Designing a minibinder against a DUF2493 domain-containing protein

The target is a DUF2493 domain-containing protein from Rhodocyclales.

Target sequence: MRVIIAGSRAATNEQVLKALGSCPWSGLISCVVCGGARGADEFGAEWAREHKLEVAMYPADWKRYGRRAGPMRNKLMAENADGLIAVWDGGSRGTLNMLDTALQLGLRIFLLRTDLALFWEAPASGVREEAWEFAEERAAIMEFAGDLDTQQAELQAGLEARQRYAPPTINGDEK

Starting binder: DEEEDDEELAKAIKTGDPEAISKALNKMMRKIEESLSGIKDEKERRKEFSKRQAELFLKLNRFVDKAKQ

Modelled complex:
């Protein structure tokens, strides 16, 4: 599955790792979608590299779009992702825009509200819902059959679902 | 009844207790699910659920902002 990792500028690596460790579907991640910002974006990309996962980069075009560059990049990321893991302080407007965009497009969401010490989850909807259902069913089948352990089954299922339901690849020129 | 749920959520936010906030939100989520039980088409029901959940997320943010005043 392709998952955005985003957050408030003040988000720490520990908070990002807590969100990833608490997220029940983080094992299905096969690609981290990164906006190129410092903080949570960077920590998410580092986590992906440590786990041998692909990173797809979506930098904002500030030169062309100015203040609109962030929201436009966030929409582009959400159009090319299946889920969002976010770490939000309740105040960051950029992270709120990412969350609102993901909700509107039906992405699966796992949110750590650091100002409330609270996790919030939203199910995927539409085509993303179908992709997540396929991935979870596939992982369960492979694990039940005893061919793969939980970690291997989830990673493989996330890769298969991503391939089956993937949108066209765009400016994410990532190794 | 909606006013009662809103007051429960607002009270929970004031305490700062994550479990109380979670319980209030889960109760509201269950009511949304119950209100949609008449929709037979599973895809249509899920789409409406996602819309209502987004509305609840925005409501939560407004209540947190009020509590910080």
């Amino acid at each position: 599955m392709r998952v955005i990792i985003a957050g408030s500028r003040a988000a720490t690596n520990e908070q990002v790792l807590k969100a990833l460790g608490s997220c029940p579907w983080s094992g299905l991640i096969s690609c981290v979608v990164c906006g190129g910002a410092r903080g949570a974006d960077e920590f998410g990309a580092e986590w992906a590299r440590e786990h041998k996962l692909e990173v797809a980069m979506y930098p904002a075009d500030w030169k062309r779009y100015g203040r609109r560059a962030g929201p436009m990049r966030n929409k582009l990321m959400a159009e090319n992702a299946d889920g969002l893991i976010a770490v939000w302080d309740g105040g960051s407007r950029g992270t709120l825009n990412m969350l609102d965009t993901a909700l509107q497009l039906g992405l699966r969401i796992f949110l750590l509200r650091t100002d409330l010490a609270l996790f919030w989850e939203a199910p995927a909807s539409g085509v993303r819902e179908e992709a997540w259902e396929f991935a979870e069913e596939r992982a369960a089948i492979m694990e039940f059959a005893g061919d793969l352990d939980t970690q291997q089954a989830e990673l493989q299922a996330g890769l298969e679902a991503r391939q089956r339901y993937a949108p066209p690849t765009i400016n994410g020129d990532e190794k | 009844d909606e006013e009662e749920d809103d007051e429960e959520l607002a009270k929970a936010i004031k305490t700062g207790d994550p479990e109380a906030i979670s319980k209030a939100l889960n109760k509201m989520m269950r009511k949304i699910e119950e209100s949609l039980s008449g929709i037979k088409d599973e895809k249509e029901r899920r789409k409406e659920f996602s819309k209502r959940q987004a509305e609840l997320f925005l409501k939560l943010n407004r209540f947190v902002d009020k509590a910080k005043q």

All structures and binding changes described here are a computational model's predictions, not experimental observations.

Round 1. The I21N, R46K, A54I variant is built from the starting sequence. Toward the target, it is predicted to be the weaker binder. In the parent, I21 on helix 2 grazes target L118, while on helix 3 R46 forms salt bridges with target E129 and E133 and A54 packs against target L103. The variant cannot be placed reliably. Lost hydrophobicity, a shorter cation or crowding could each be responsible, and we keep none of the substitutions.

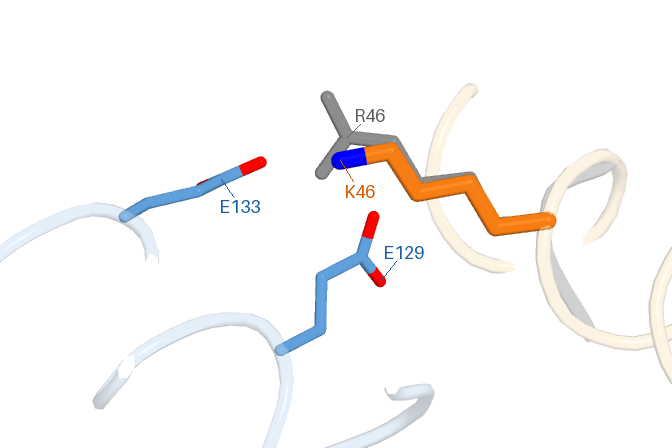
R46K near target E129 and E133, with the variant overlaid on the earlier pose and the old side chain gray, the new one orange and target residues blue. Dashes in these pictures mark polar contacts in a single prediction; the text goes by what most predictions agree on, which may be fewer bonds.

Round 2. Given V64L, the binder is expected to bind the target less well. V64, late in helix 3, rests against target L116, and with leucine there is no trustworthy pose. Both side chains are hydrophobic, so I suspect the spot favors valine's compact shape. Valine stays.

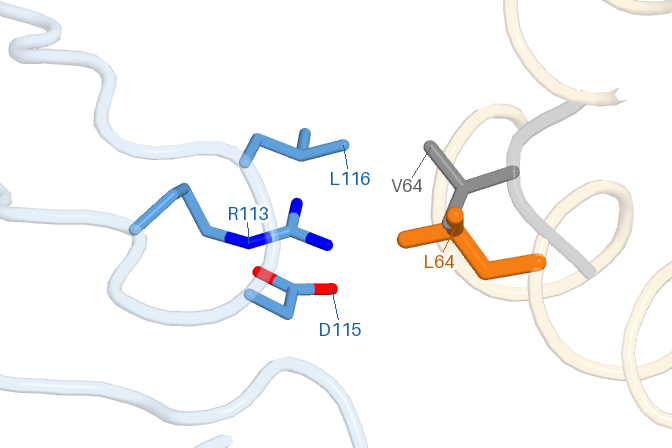
V64L with target R113, D115 and L116.

Round 3. Here's my read on M29Q: a large gain in predicted affinity. M29, on helix 2, has no consistent contact, and glutamine only brushes target W120. Elsewhere, binder L25 gains packing against target L118, and binder K68 loses its salt bridge to target D115. A polar side chain may help helix 2 settle, but these modest changes hardly explain so large an effect. This becomes the parent sequence.

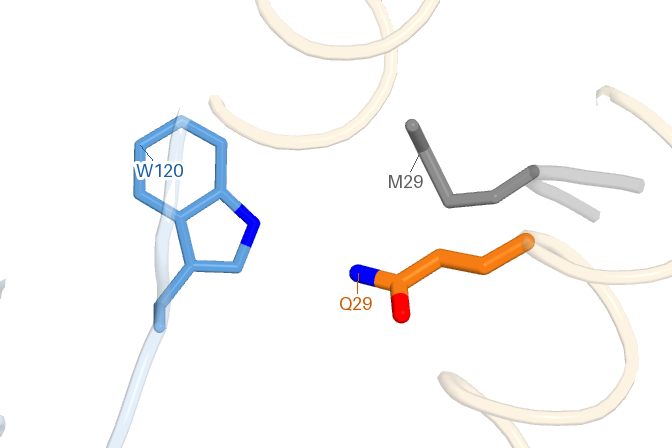
M29Q beside target W120.

Round 4. The Q53E variant is made from the new parent. It is modelled as a much weaker binder. Q53, in the middle of helix 3, hydrogen-bonds to the backbone of target E121, whereas glutamate only skims W120, E121 and P123. The carboxylate cannot donate a hydrogen bond as the amide can, and it probably also pays for bringing negative charge to a partly hydrophobic surface beside E121. We keep Q53.

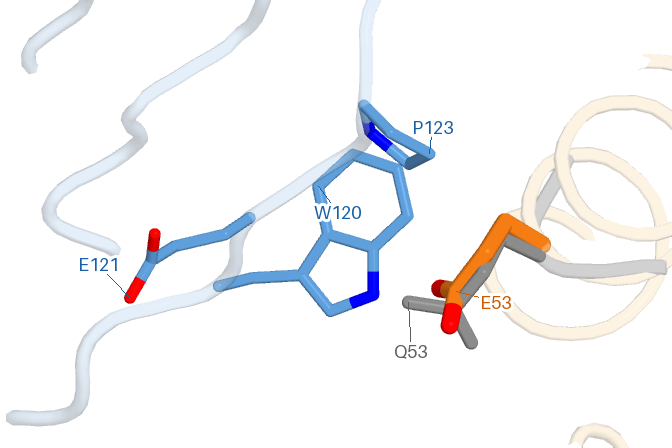
Q53E with target W120, E121 and P123.

Round 5. If the binder receives Q29I, S50Q and N61Y, it is predicted to bind far worse. The parent's Q29 lies lightly against target W120, and S50 against target P123, A124 and S125. N61, on helix 3, packs against target W88 and hydrogen-bonds to R113. No dependable pose emerges for the variant. Tyrosine may be too bulky for the N61 site, but the set also undoes the helpful Q29 and enlarges position 50, so the cause stays open. All three are dropped.

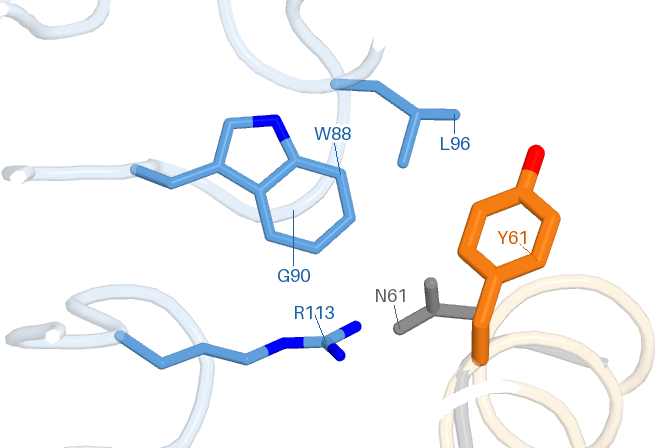
N61Y among target W88, G90, L96 and R113, with the variant overlaid on the earlier pose.

Round 6. My read on S50A is a gain in computed affinity. Serine grazes target P123, A124 and S125, and alanine still grazes P123 and S125. Binder Q53 picks up packing against target A122, while L25 loses its packing against L118. Alanine favors a helix more than serine does and has no hydroxyl to desolvate, which may matter more than these small contact changes. A50 joins the parent sequence.

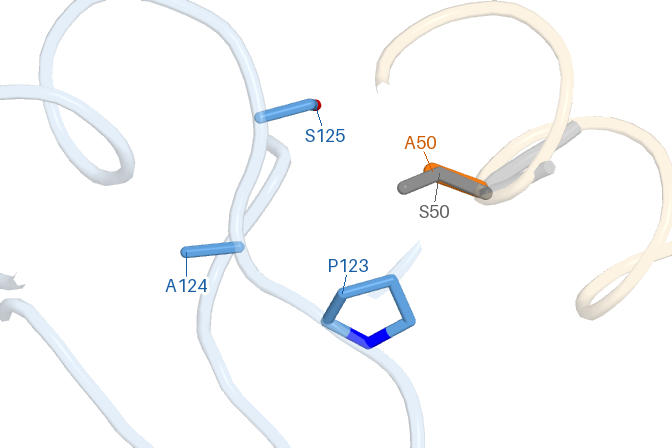
S50A near target P123, A124 and S125.

Round 7. The S22E variant is built on that parent. Its predicted binding is neither stronger nor weaker. Serine and glutamate at this helix 2 position both make only glancing contact with target L118, so the added charge probably remains in solvent. The parent is unchanged.

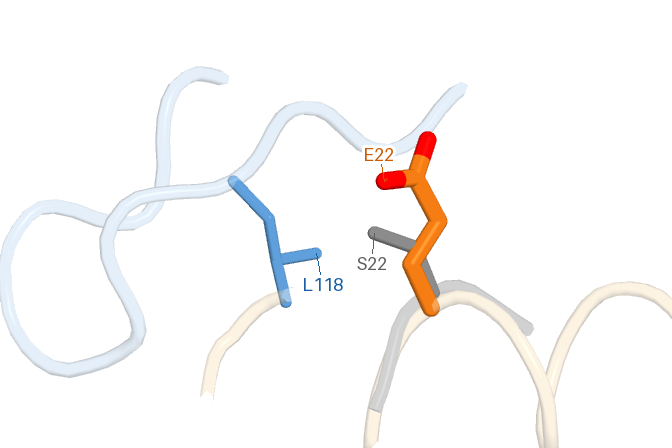
S22E next to target L118.

Round 8. With S22E, R52K and Q53M together, the binder is expected to bind better. The pose shifts. E22 now packs against target L118, and position 52 has no steady contact before or after. Q53 lay against target W120 and A122 and bonded to the E121 backbone; M53 instead packs against L103 and W120, a hydrophobic pair that should suit methionine.

In the new pose, binder Q29 packs against and hydrogen-bonds to W120, and binder E42 bonds to the backbone of target G126. The salt bridges from binder K43 to target E130 and from R46 to E129 disappear. Since S22E alone was neutral and K52 is off the interface, M53 is my best guess at the cause, though it is not isolated. All three carry forward.

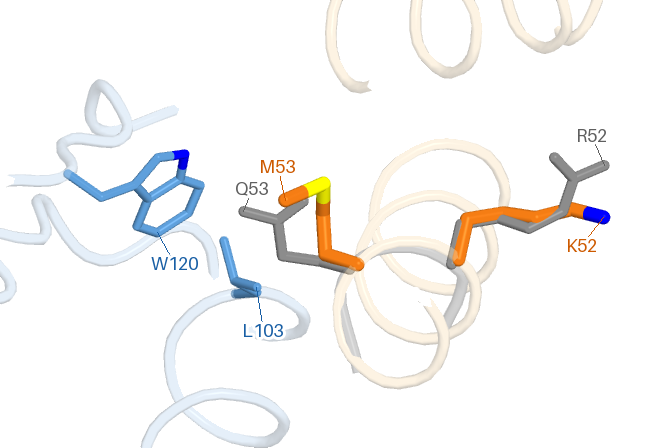
Q53M and R52K with target L103 and W120, the old binder overlaid on the new pose.

Round 9. For E42T, my read is a large loss in predicted affinity. E42, early in helix 3, hydrogen-bonds to the backbone of target G126, and threonine makes no lasting contact. The binder moves: R46 regains its salt bridge to target E129 and F49 meets target P123, but Q29 loses its hold on W120 and R46 its bond to the Q104 backbone. Glutamate's reach to G126 seems to help fix the pose, so E42 stays.

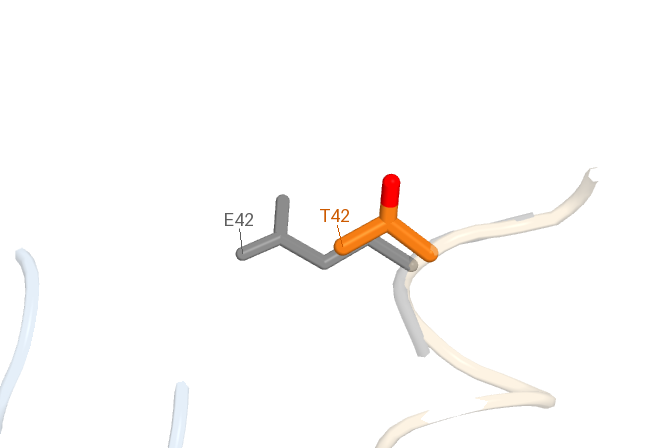
E42T, with the old binder overlaid on the new pose and no target residue near enough to show.

Round 10. The D1S, L60M variant is built from the same parent. It comes out as the stronger binder in the model. Position 1 has no steady contact either way. L60, on helix 3, packs against target R113 and L116, while methionine only brushes these and L118. Elsewhere, binder L25 gains packing on W120, F57 gains packing on L99 and a backbone hydrogen bond to R113, and E22 loses its packing on L118. Flexible methionine may let its neighbors seat better, although D1S could also contribute. Both enter the parent sequence.

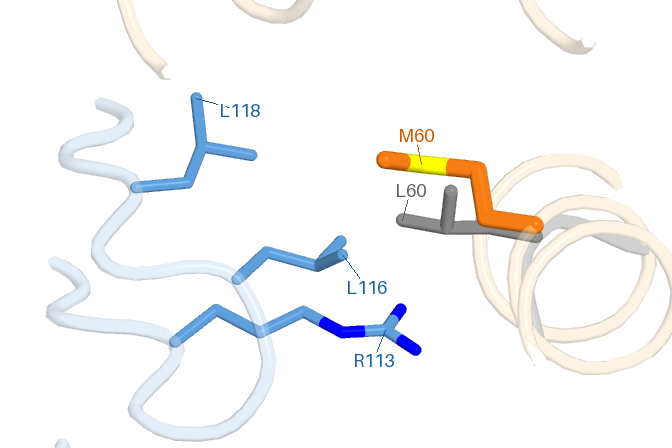
L60M with target R113, L116 and L118.

Round 11. If the binder is given M60F, it is predicted to bind much less well. Phenylalanine packs against target L118, which methionine only grazed, but the pose shifts. Binder R46, F49 and M53 gain packing on target G126, P123 and A122, respectively, while the I21–L116, Q29–W120 and E42–G126 contacts are weakened or lost. The rigid ring probably improves its own packing at the expense of the overall fit. We keep M60.

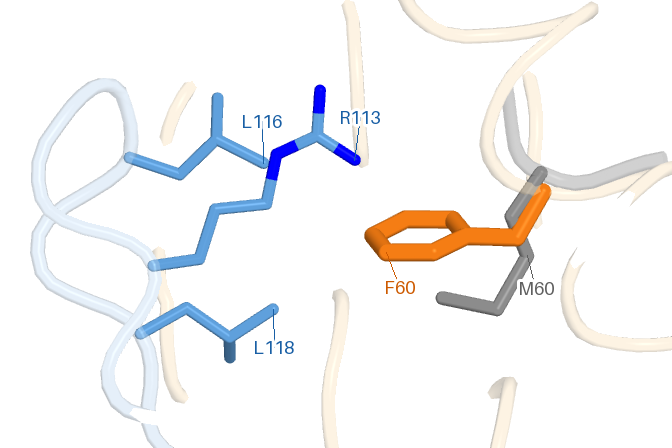
M60F with target R113, L116 and L118, the old binder overlaid on the new pose.

Round 12. Here's how I read I13P: a steep drop in computed affinity. I13, on helix 1, just reaches target L116, and proline does not. Binder P18, I21 and F57 also lose packing against target A117, L118 and L99, respectively. Proline lacks the backbone NH a helix relies on, so it may distort helix 1 and unsettle the residues that do the binding. Isoleucine is retained.

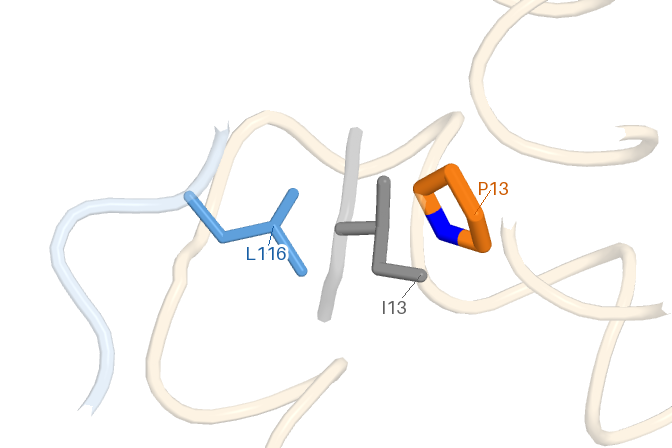
I13P near target L116.

Round 13. The E42G variant is made from the parent sequence. Toward the target, it is the weaker binder by prediction. The hydrogen bond to target G126 goes, and the pose shifts much as it did with threonine: binder R46 returns to target E129 and F49 meets P123, while L25 and Q29 lose their contacts with W120. Two different replacements giving similar rearrangements strengthens the case that E42 anchors this end of the interface. It stays.

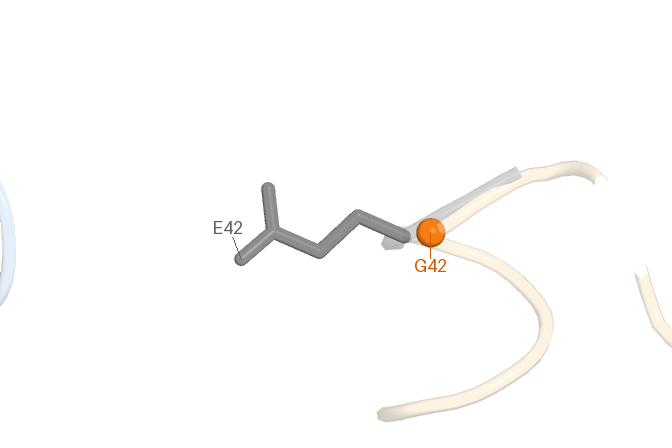
E42G, with the old binder overlaid on the new pose and no target residue within drawing range.

Round 14. Given Q29R, E42S and F57D, the binder is expected to bind far worse. In the parent, Q29 bonds to target W120 and E42 to G126, while F57, on helix 3, packs among target W88, L99, L111 and W120. The variant has no credible pose. Putting aspartate into that hydrophobic pocket should be costly, but two hydrogen-bonding residues change as well, so the blame cannot be divided. None is kept.

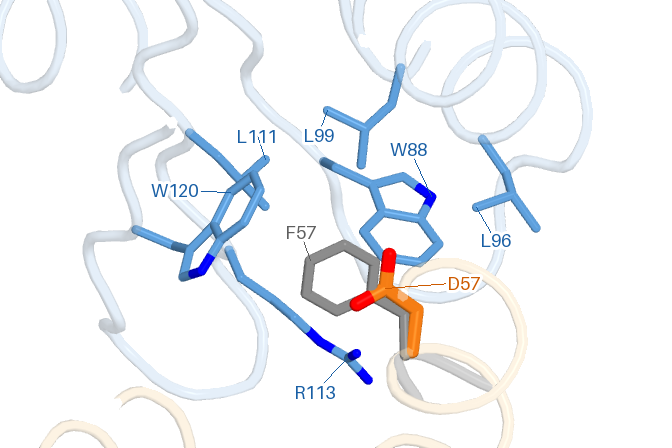
F57D among target W88, L96, L99, L111, R113 and W120, with the variant overlaid on the earlier pose.

Round 15. My read on E22W with F57K is a large loss in modelled affinity. The parent's E22 only skims target L118, whereas F57 occupies the hydrophobic pocket, and the variant cannot be placed with any certainty. Burying lysine's charge is the likelier problem, though tryptophan could also crowd the edge of the interface. Both are discarded.

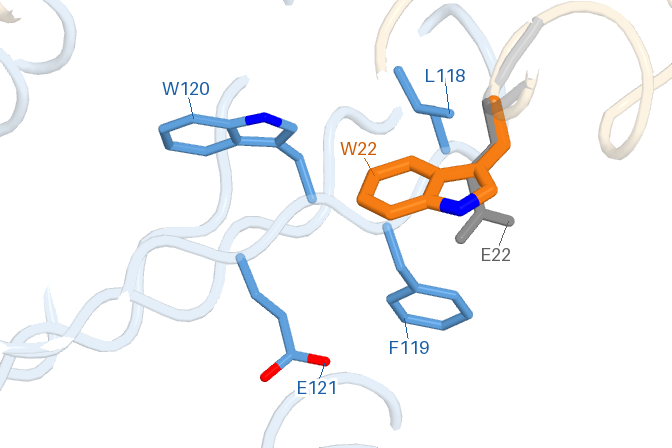
E22W near target L118, F119, W120 and E121, with the variant overlaid on the earlier pose.

Round 16. The K47R variant is built from the parent sequence. It is predicted to bind about equally well. Lysine and arginine at this helix 3 position both graze target Q104. Binder A50 and F57 lose packing against target Q104 and L99, respectively, with no evident cost. Either cation seems acceptable at this peripheral site, and K47 stays.

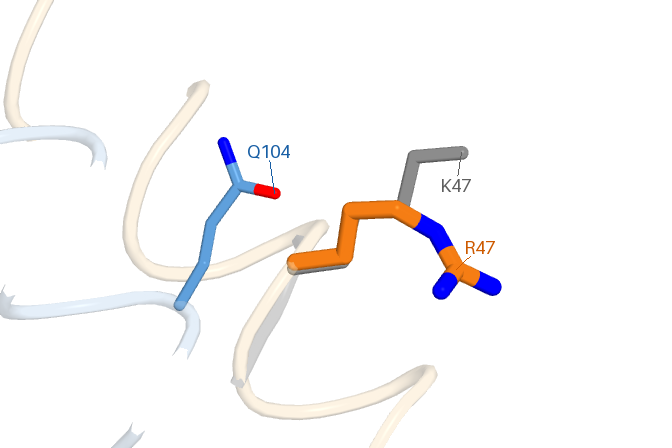
K47R beside target Q104.

Round 17. If the binder is given E22D and L25V, its predicted binding hardly changes. Aspartate brushes target L118, as glutamate did, and also F119. L25 packs against target W120, while the shorter valine only skims L118 and W120. Binder I13 gains packing on target L116, but P18, I21 and R46 lose theirs on A117, L116 and L105, respectively. The contacts do not explain why this costs so little. The parent is retained.

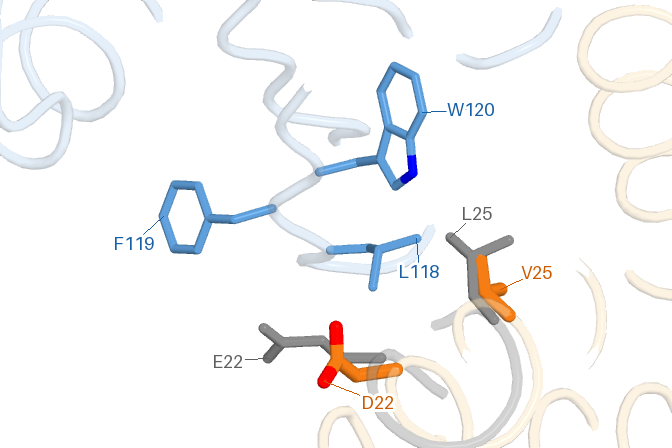
L25V and E22D with target L118, F119 and W120.

The best design is the one from round 10, carrying D1S, S22E, M29Q, S50A, R52K, Q53M and L60M. It is predicted to bind far better than the starting binder, with a confidently modelled interface.

Final binder: SEEEDDEELAKAIKTGDPEAIEKALNKMQRKIEESLSGIKDEKERRKEFAKKMAELFLKMNRFVDKAKQ

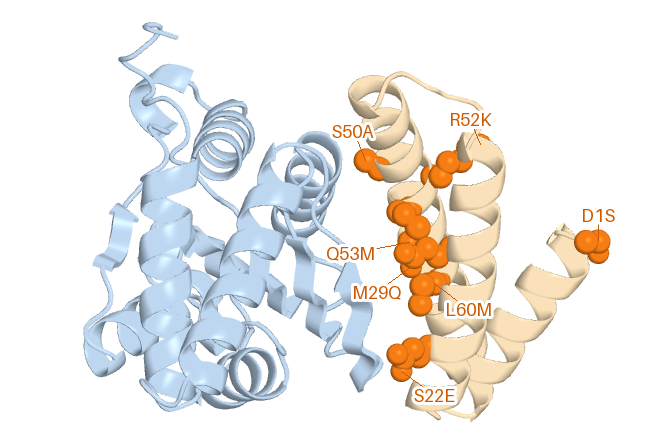
The final complex, with the target pale blue, the binder pale orange and side chains that differ from the start as orange spheres.

The predictions favor a hydrophobic center on the binder's helix 3. F57 sits among target W88, L99, L111 and W120, M53 lies against W120, F49 and a small A50 cover L103, and L58 meets L96. A compact V64 suits target L116, and position 60 appears to want a flexible aliphatic side chain such as methionine. From helix 2, P18, I21 and L25 add nonpolar contacts with target L116 through L118 and W120.

Around this center, the model favors a few well-placed polar groups: binder Q29 at target W120, the long E42 reaching the G126 backbone, R46 at the Q104 backbone, and N61 at G90 and R113. The starting salt bridges seem dispensable, and binder positions 22 and 47 tolerate the modest swaps tried. The predictions argue against glutamate at 53, a ring at 60, leucine at 64, short residues at 42 and proline at 13. Charge at 57 also looks unfavorable, although it was only tried alongside other substitutions.